A tyrosine on a helix, with a methionine beside it, marked the middle of the binding site on this target, a PTS EIIB type-2 domain-containing protein from the Terrabacteria group. The binder was a nanobody of 116 residues, numbered here sequentially along its chain and not by an antibody scheme. All structures and outcomes were computed, so every effect described is a prediction and none was measured.

Target sequence: MKIVAVTACAGGIAHSYMAAEAIKKSAKKAGDEAKVEIQGSMGLENRLKQSEIDEADMVLLVANIAVREIGRFKGKKIVEIDPGKFVADGDKSLLLAKEKGGFIPTNQ

Starting nanobody: QVQLQESGGGLVQAGGSLRLSCAASGNISGVSVYGWYRQAPGKEREFVAGIAFGELEYADSVKGRFTISRDNAKNTVYLQMNSLKPEDTAVYYCAAVDRIRSPLYWGQGTQVTVSS

Predicted starting complex, target first:
Amino acid sequence: MKIVAVTACAGGIAHSYMAAEAIKKSAKKAGDEAKVEIQGSMGLENRLKQSEIDEADMVLLVANIAVREIGRFKGKKIVEIDPGKFVADGDKSLLLAKEKGGFIPTNQ
Amino acid sequence: QVQLQESGGGLVQAGGSLRLSCAASGNISGVSVYGWYRQAPGKEREFVAGIAFGELEYADSVKGRFTISRDNAKNTVYLQMNSLKPEDTAVYYCAAVDRIRSPLYWGQGTQVTVSS
């Protein structure tokens, strides 16, 4: 799958970096392609290009505060996962995100 | 590779204090983001405190009681834990991110037990 993600955490930029690395690690392990933007007090790092957003199968918001420039994702399949959950267990969180997005079955 | 080694855990009575240390070694030139996480029995690992680029960050449950700091000369990050409560009992993990090479590193953890 092609995934674009944003991390934005009330705990600040350090927690956002941890979540971003957890997303990338789990996506690579699953054979997915992930690009992760980090939003913090210093602005947006690894800002997603609109072409990347448009091509993505899923928009993954890993945030517990308001995501800046959320209008970029209008019309996309958006899934929200708590940053702490992603850091704690990225593989389980990625599977949960895919279930929520309707990309894999919820029962079985 | 980066190695993180936690120390300073132990048994303490409620209201007491501990200072945890996280010593970083190896190829640390790109390591600029540090955090403390904790995991209590039967619970998920949770964020406690972080430090990046001079910014300090705390989970709401520890604000005002815990302080994160860094000694750049010793490549060590500290967590000063004051006014400890039984609910602070957990294994505490140090984590670090290398912004240049992008791996996330974890320490082995140090046990903190707060008795009432």

In the starting model, the nanobody's Val33, Phe53, Val97 and Arg99 surrounded that tyrosine, Tyr17, while its framework residues Tyr37, Phe47 and Trp106 together covered the target's Gly11, His15, Met18 and Val87. Each variant was made from the best design so far, called the parent, and compared with it.

The first replacement was glutamate 57 to serine, in CDR2. The glutamate lay against the target's Gly12, Ile13 and Ala14 and hydrogen-bonded to the backbone of the latter two. Recognition of the target was predicted to improve, and this variant became the parent. Ser57 bonded to the backbone of target Gly11, while the binder's Glu55 took up the bond to Ile13. A small hydroxyl side chain probably suited this stretch of exposed backbone without crowding it.

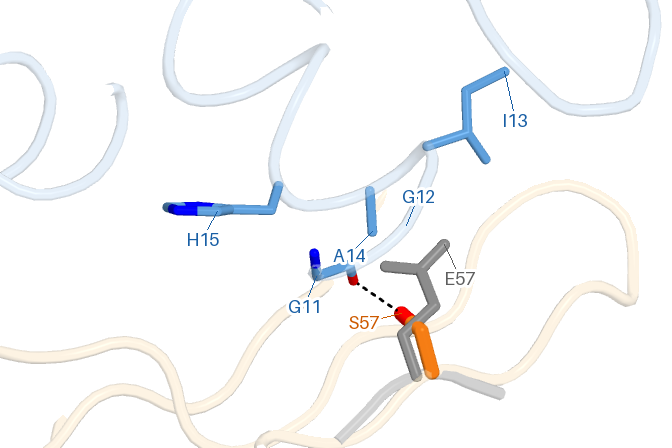
Glutamate 57 to serine beside target Gly11 through His15, with the old side chain gray, the new one orange and target residues blue. Only one of the repeated predictions is pictured each time, with dashes for its possible hydrogen bonds; the description keeps to bonds found in a majority of the models.

Glutamate 55 to valine came with serine 102 to lysine, in CDR3. Glu55 hydrogen-bonded to target Ser41 and the Ile13 backbone, while Ser102 only grazed target Glu21 and Lys24. Under these replacements, the modelled interface became weaker. Val55 could make no side-chain hydrogen bonds, and Lys102 rested on Glu21 but brought a positive charge near Lys24. Either could have been responsible.

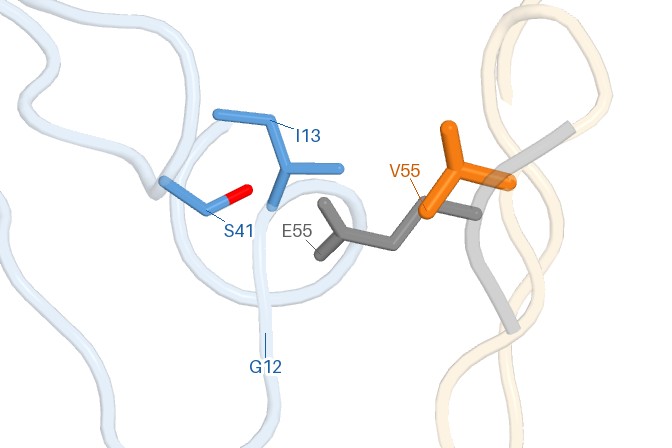
Glutamate 55 to valine, with target Gly12, Ile13 and Ser41.

Tyrosine 34 to isoleucine altered a CDR1 residue in faint contact with target Ala14 and Met18. It made for a worse predicted binder. Ile34 still brushed Met18, but the binder's Glu55 and Ser57 lost their bonds to the target backbone, although some packing appeared elsewhere. The tyrosine may have helped hold the neighboring loops in place.

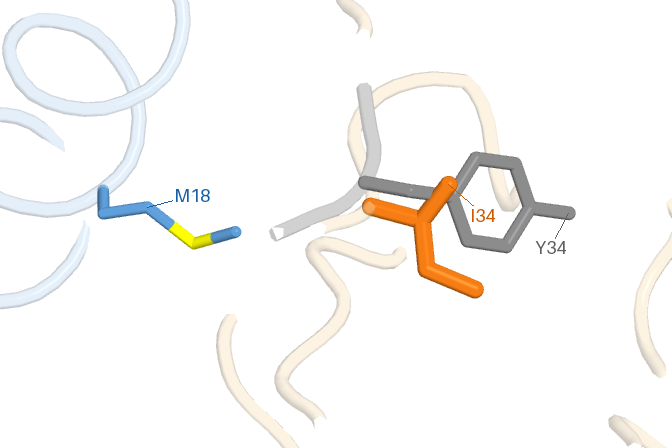
Tyrosine 34 to isoleucine, with target Met18.

Isoleucine 100 to lysine was paired with proline 103 to glutamate, both in CDR3. Ile100 had no lasting contact, and Pro103 just reached target Glu21. The binder bearing both was expected to engage the target more tightly, and it became the parent. Lys100 stayed clear of the target and Glu103 only skimmed Glu21, so their contacts in this model did not explain the gain.

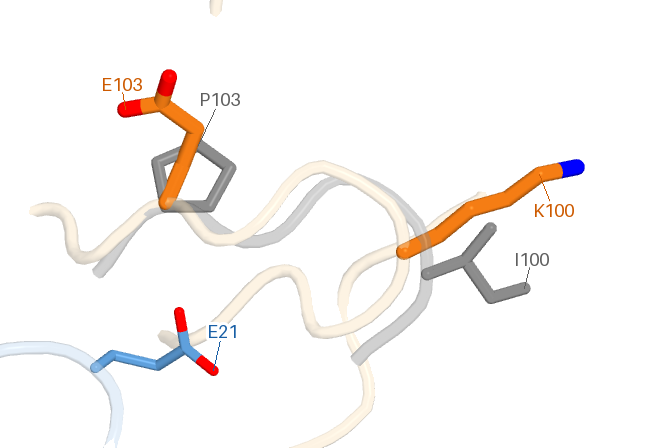
Proline 103 to glutamate and isoleucine 100 to lysine, with target Glu21.

Glutamate 55 to aspartate was combined with alanine 95 to proline. Glu55 lay on target Ile13 and bonded to its backbone, and Ala95 sat against target Met18. The predicted interaction suffered. Asp55 kept the packing but lost the bond, perhaps for lack of reach, and Pro95 hardly met Met18. Proline could also have disturbed the strand entering CDR3, but the replacements were not separated.

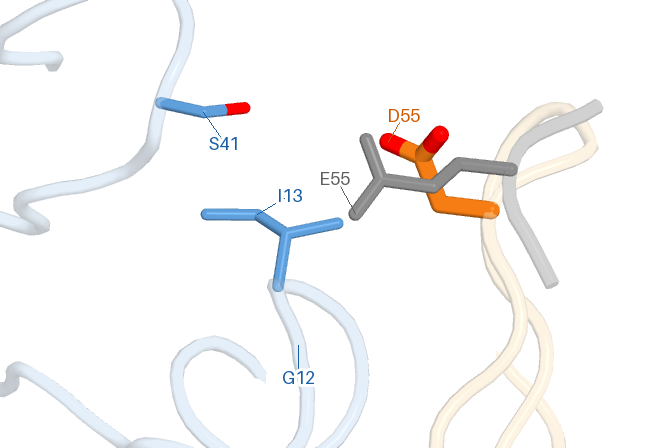
Glutamate 55 to aspartate, with target Gly12, Ile13 and Ser41.

Isoleucine 51 to valine shortened a CDR2 residue that scarcely reached target Ala14. Predicted recognition continued essentially unaltered, and the parent was retained. Val51 was just as marginal, suggesting that the missing carbon had done little at the interface.

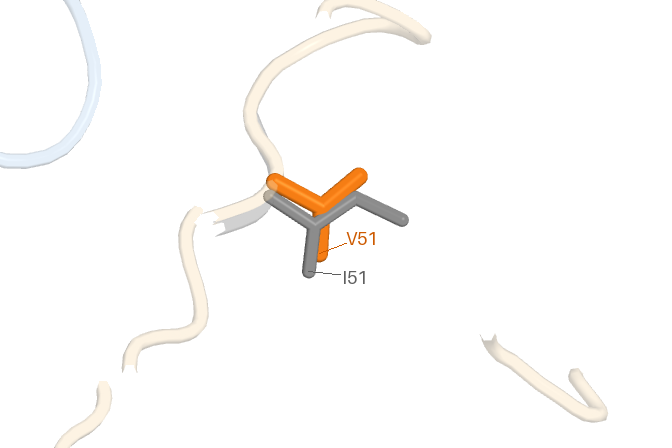
Isoleucine 51 to valine, with no target residue close enough to be drawn.

Valine 33 to methionine lengthened a CDR1 side chain nestled against target Ala14 and Tyr17. The computed interface became weaker. Met33 kept Tyr17 but left Ala14, and the binder's Arg99 stopped packing on Tyr17. The longer chain seemed to fit poorly where the compact valine had sat.

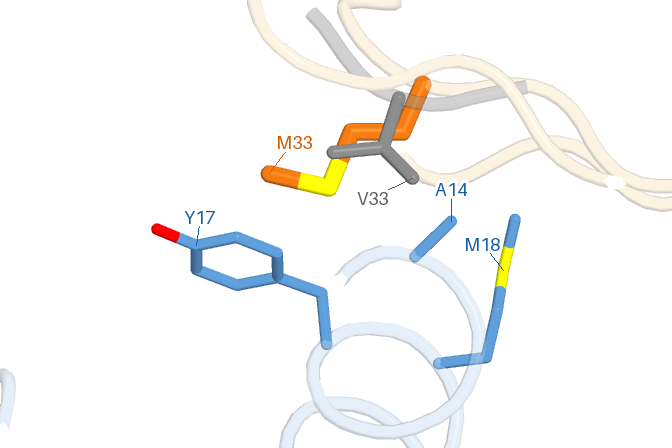
Valine 33 to methionine, with target Ala14, Tyr17 and Met18.

Glycine 50 to arginine added a side chain in CDR2 where the binder had lightly touched target Ala14. This made for a far worse predicted binder. The complex could not be modelled with confidence, leaving no new contacts to interpret. There was probably no room for a long, charged residue so close to the target's helix.

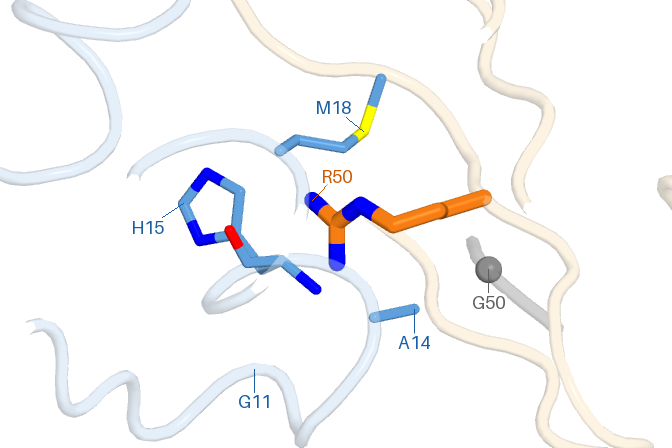
Glycine 50 to arginine, with target Gly11, Ala14, His15 and Met18.

Phenylalanine 53 to isoleucine came with alanine 96 to isoleucine. Phe53 leaned on target Tyr17, and Ala96 grazed target Met18. The binder bearing this pair was predicted to engage about as tightly as the parent, which was kept. Both isoleucines reproduced the old contacts, so an aromatic ring at 53 appeared dispensable, at least in this combination.

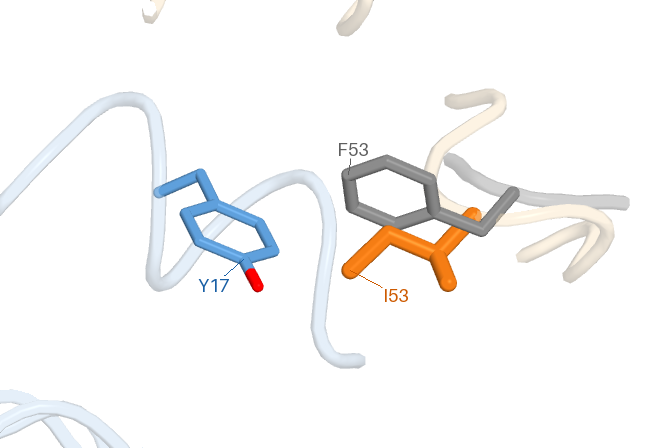
Phenylalanine 53 to isoleucine, with target Tyr17.

Valine 33 to tryptophan returned to the residue seated on target Ala14 and Tyr17. The predicted interaction suffered badly, and no reliable binding arrangement emerged. Together with the methionine variant, this suggested a tight space in which greater bulk carried a greater penalty.

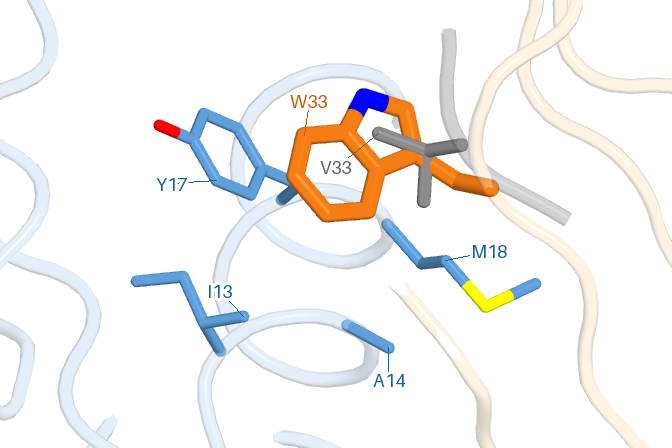
Valine 33 to tryptophan, with target Ile13, Ala14, Tyr17 and Met18.

Serine 102 to threonine changed a residue that, in the current parent, hydrogen-bonded to target Lys24. Modelled recognition improved, and the variant became the parent. Thr102 packed against both Lys24 and Lys25, its extra methyl probably suiting the nonpolar stems of those lysines. Elsewhere, the binder's Val33 reached Met18, its Glu44 met Lys85 and its Ser57 bonded to the Ala14 backbone, hinting at a better overall seating.

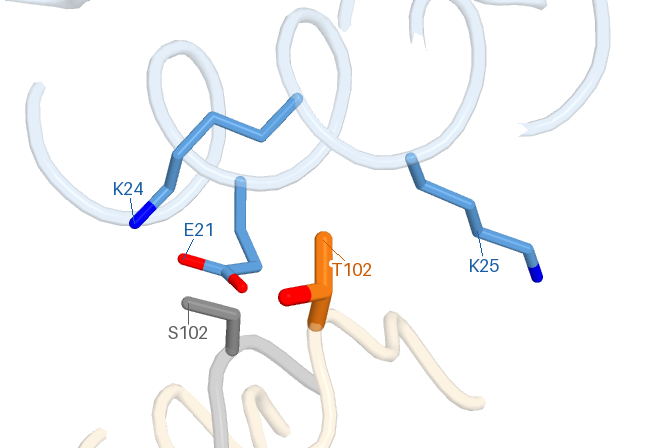
Serine 102 to threonine, with target Glu21, Lys24 and Lys25.

Threonine 102 to glutamine replaced the residue now resting on target Lys24 and Lys25. Under this replacement, the predicted interface became weaker. Gln102 only brushed Glu21 and Lys24, and the more distant contacts that had arrived with threonine disappeared. A short, branched side chain apparently fitted here better than a long, flexible one.

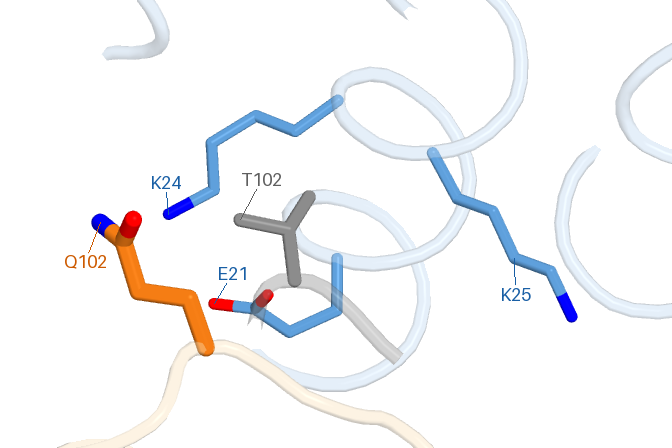
Threonine 102 to glutamine, with target Glu21, Lys24 and Lys25.

Serine 32 to aspartate put a charge on a CDR1 position with no persistent target contact. It made for an essentially unchanged binder in the prediction and was not carried forward. Asp32 also stayed off the target, which probably explained the tolerance, although the adjacent Val33 lost its packing on target Ala14.

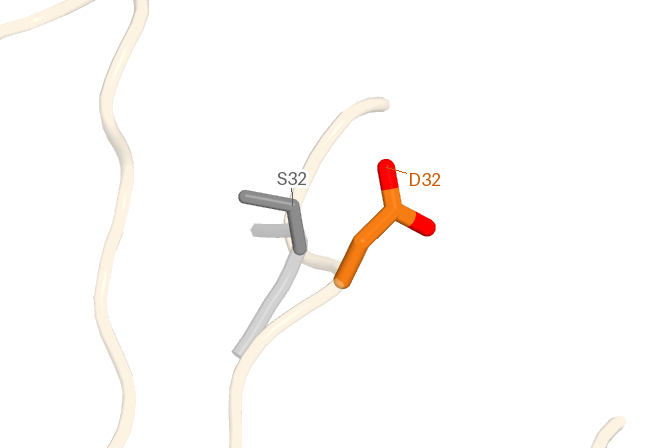
Serine 32 to aspartate, with no target residue near enough to be drawn.

Glutamate 103 to proline restored the starting residue where the parent now had a salt bridge to target Lys25. The binder bearing it was predicted to engage far less tightly. Pro103 merely grazed Glu21, and the binder lost some packing on target Tyr17, Met18 and Lys85, despite regaining hydrogen bonds through its Glu55. This isolated the value of Glu103 in this parent, probably from charge pairing and perhaps from a less constrained loop. It also suggested that Glu103 had driven the earlier gain alongside Lys100, which was never tested alone.

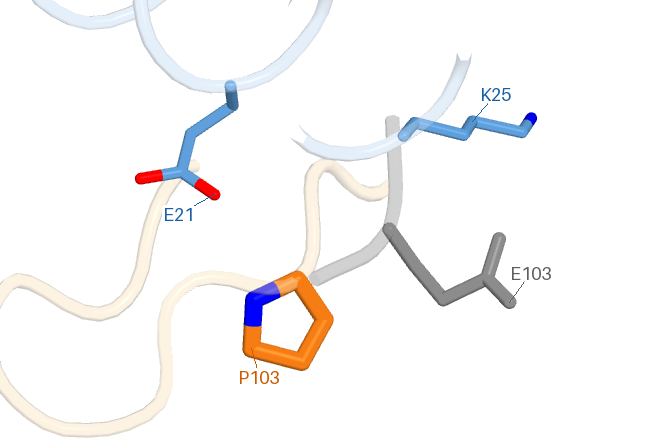
Glutamate 103 to proline, with target Glu21 and Lys25.

Valine 31 to isoleucine was paired with glycine 54 to glutamate, both at positions without stable target contact. The computed interaction was largely unaffected, and the parent stayed. Neither new side chain engaged the target, and new packing between the binder's Arg45 and target Ala88 brought no evident benefit.

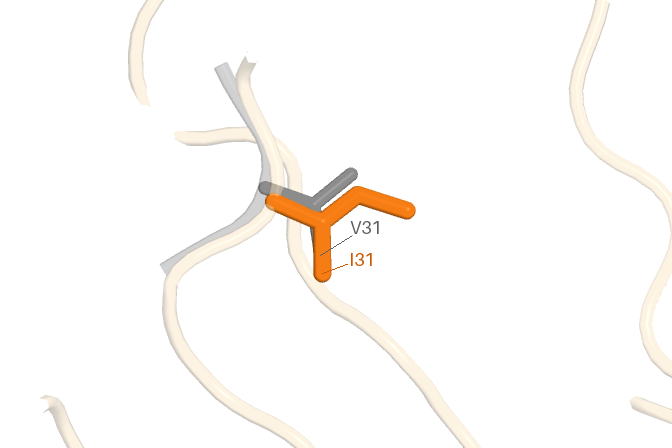
Valine 31 to isoleucine, with no target residue within drawing range.

Serine 57 to isoleucine came with arginine 99 to tyrosine. Ser57 lay on target Gly12 and bonded to the backbone of Ile13 and Ala14. Arg99 lay on target Tyr17 and Glu21 and formed a salt bridge with Glu45, although it sat near the like-charged Lys24. Predicted recognition deteriorated sharply, and no dependable model of the complex resulted. The pair removed both the hydroxyl and the positive charge behind those polar contacts, so the loss could not be assigned to either.

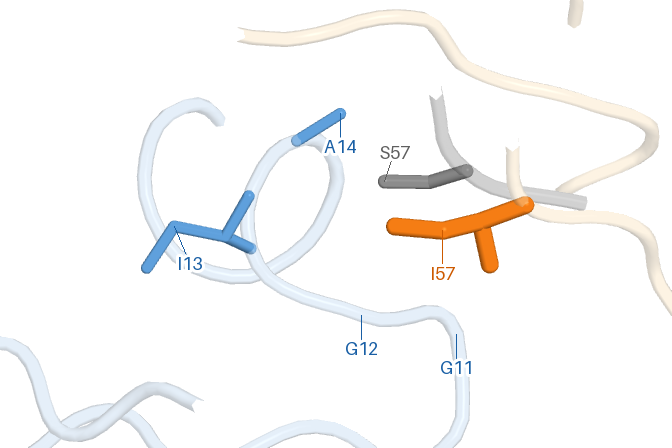
Serine 57 to isoleucine, with target Gly11, Gly12, Ile13 and Ala14.

The best design overall carried glutamate 57 to serine, isoleucine 100 to lysine, serine 102 to threonine and proline 103 to glutamate. It was predicted to bind far better than the starting nanobody, and its interface was modelled with confidence.

Final nanobody: QVQLQESGGGLVQAGGSLRLSCAASGNISGVSVYGWYRQAPGKEREFVAGIAFGELSYADSVKGRFTISRDNAKNTVYLQMNSLKPEDTAVYYCAAVDRKRTELYWGQGTQVTVSS

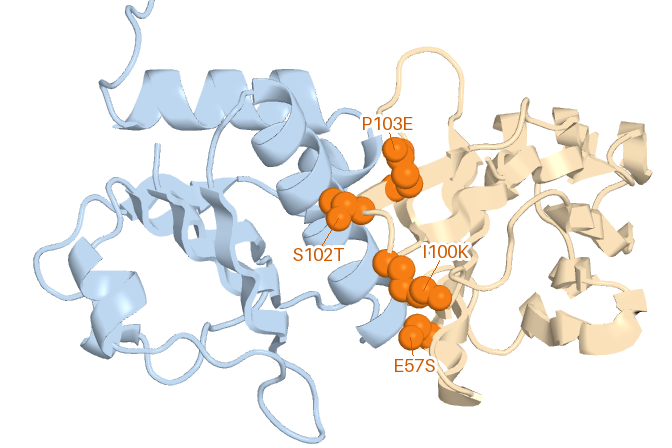
The whole final complex, with the target pale blue, the binder pale orange and side chains that differ from the start as orange spheres.

The predictions favored a close, compact fit over the target's Ala14, Tyr17 and Met18, with valine at binder position 33, glycine at 50 and tyrosine retained at 34. The binder's Tyr37, Phe47 and Trp106 covered the surface around target His15 and Val87, and its Ala52, Val97 and Leu104 added nonpolar packing, although none of these was varied. At the target's Gly12 to Ala14, the models preferred a small hydrogen-bonding residue at binder position 57. At the target's Lys24 and Lys25, they preferred threonine at 102 and glutamate at 103. The binder's Glu44 and Arg99 supplied further salt bridges, to target Lys85 and Glu45, but were not tested in isolation.

The predictions argued against extra bulk at binder positions 33 and 50, glutamine at 102 and proline at 103. Lysine at 102, proline at 95 and the loss of Glu55 or Arg99 remained suspect, having appeared only in paired replacements. Binder positions 31, 32, 51, 53, 54 and 96 tolerated the changes tried but offered no predicted gain.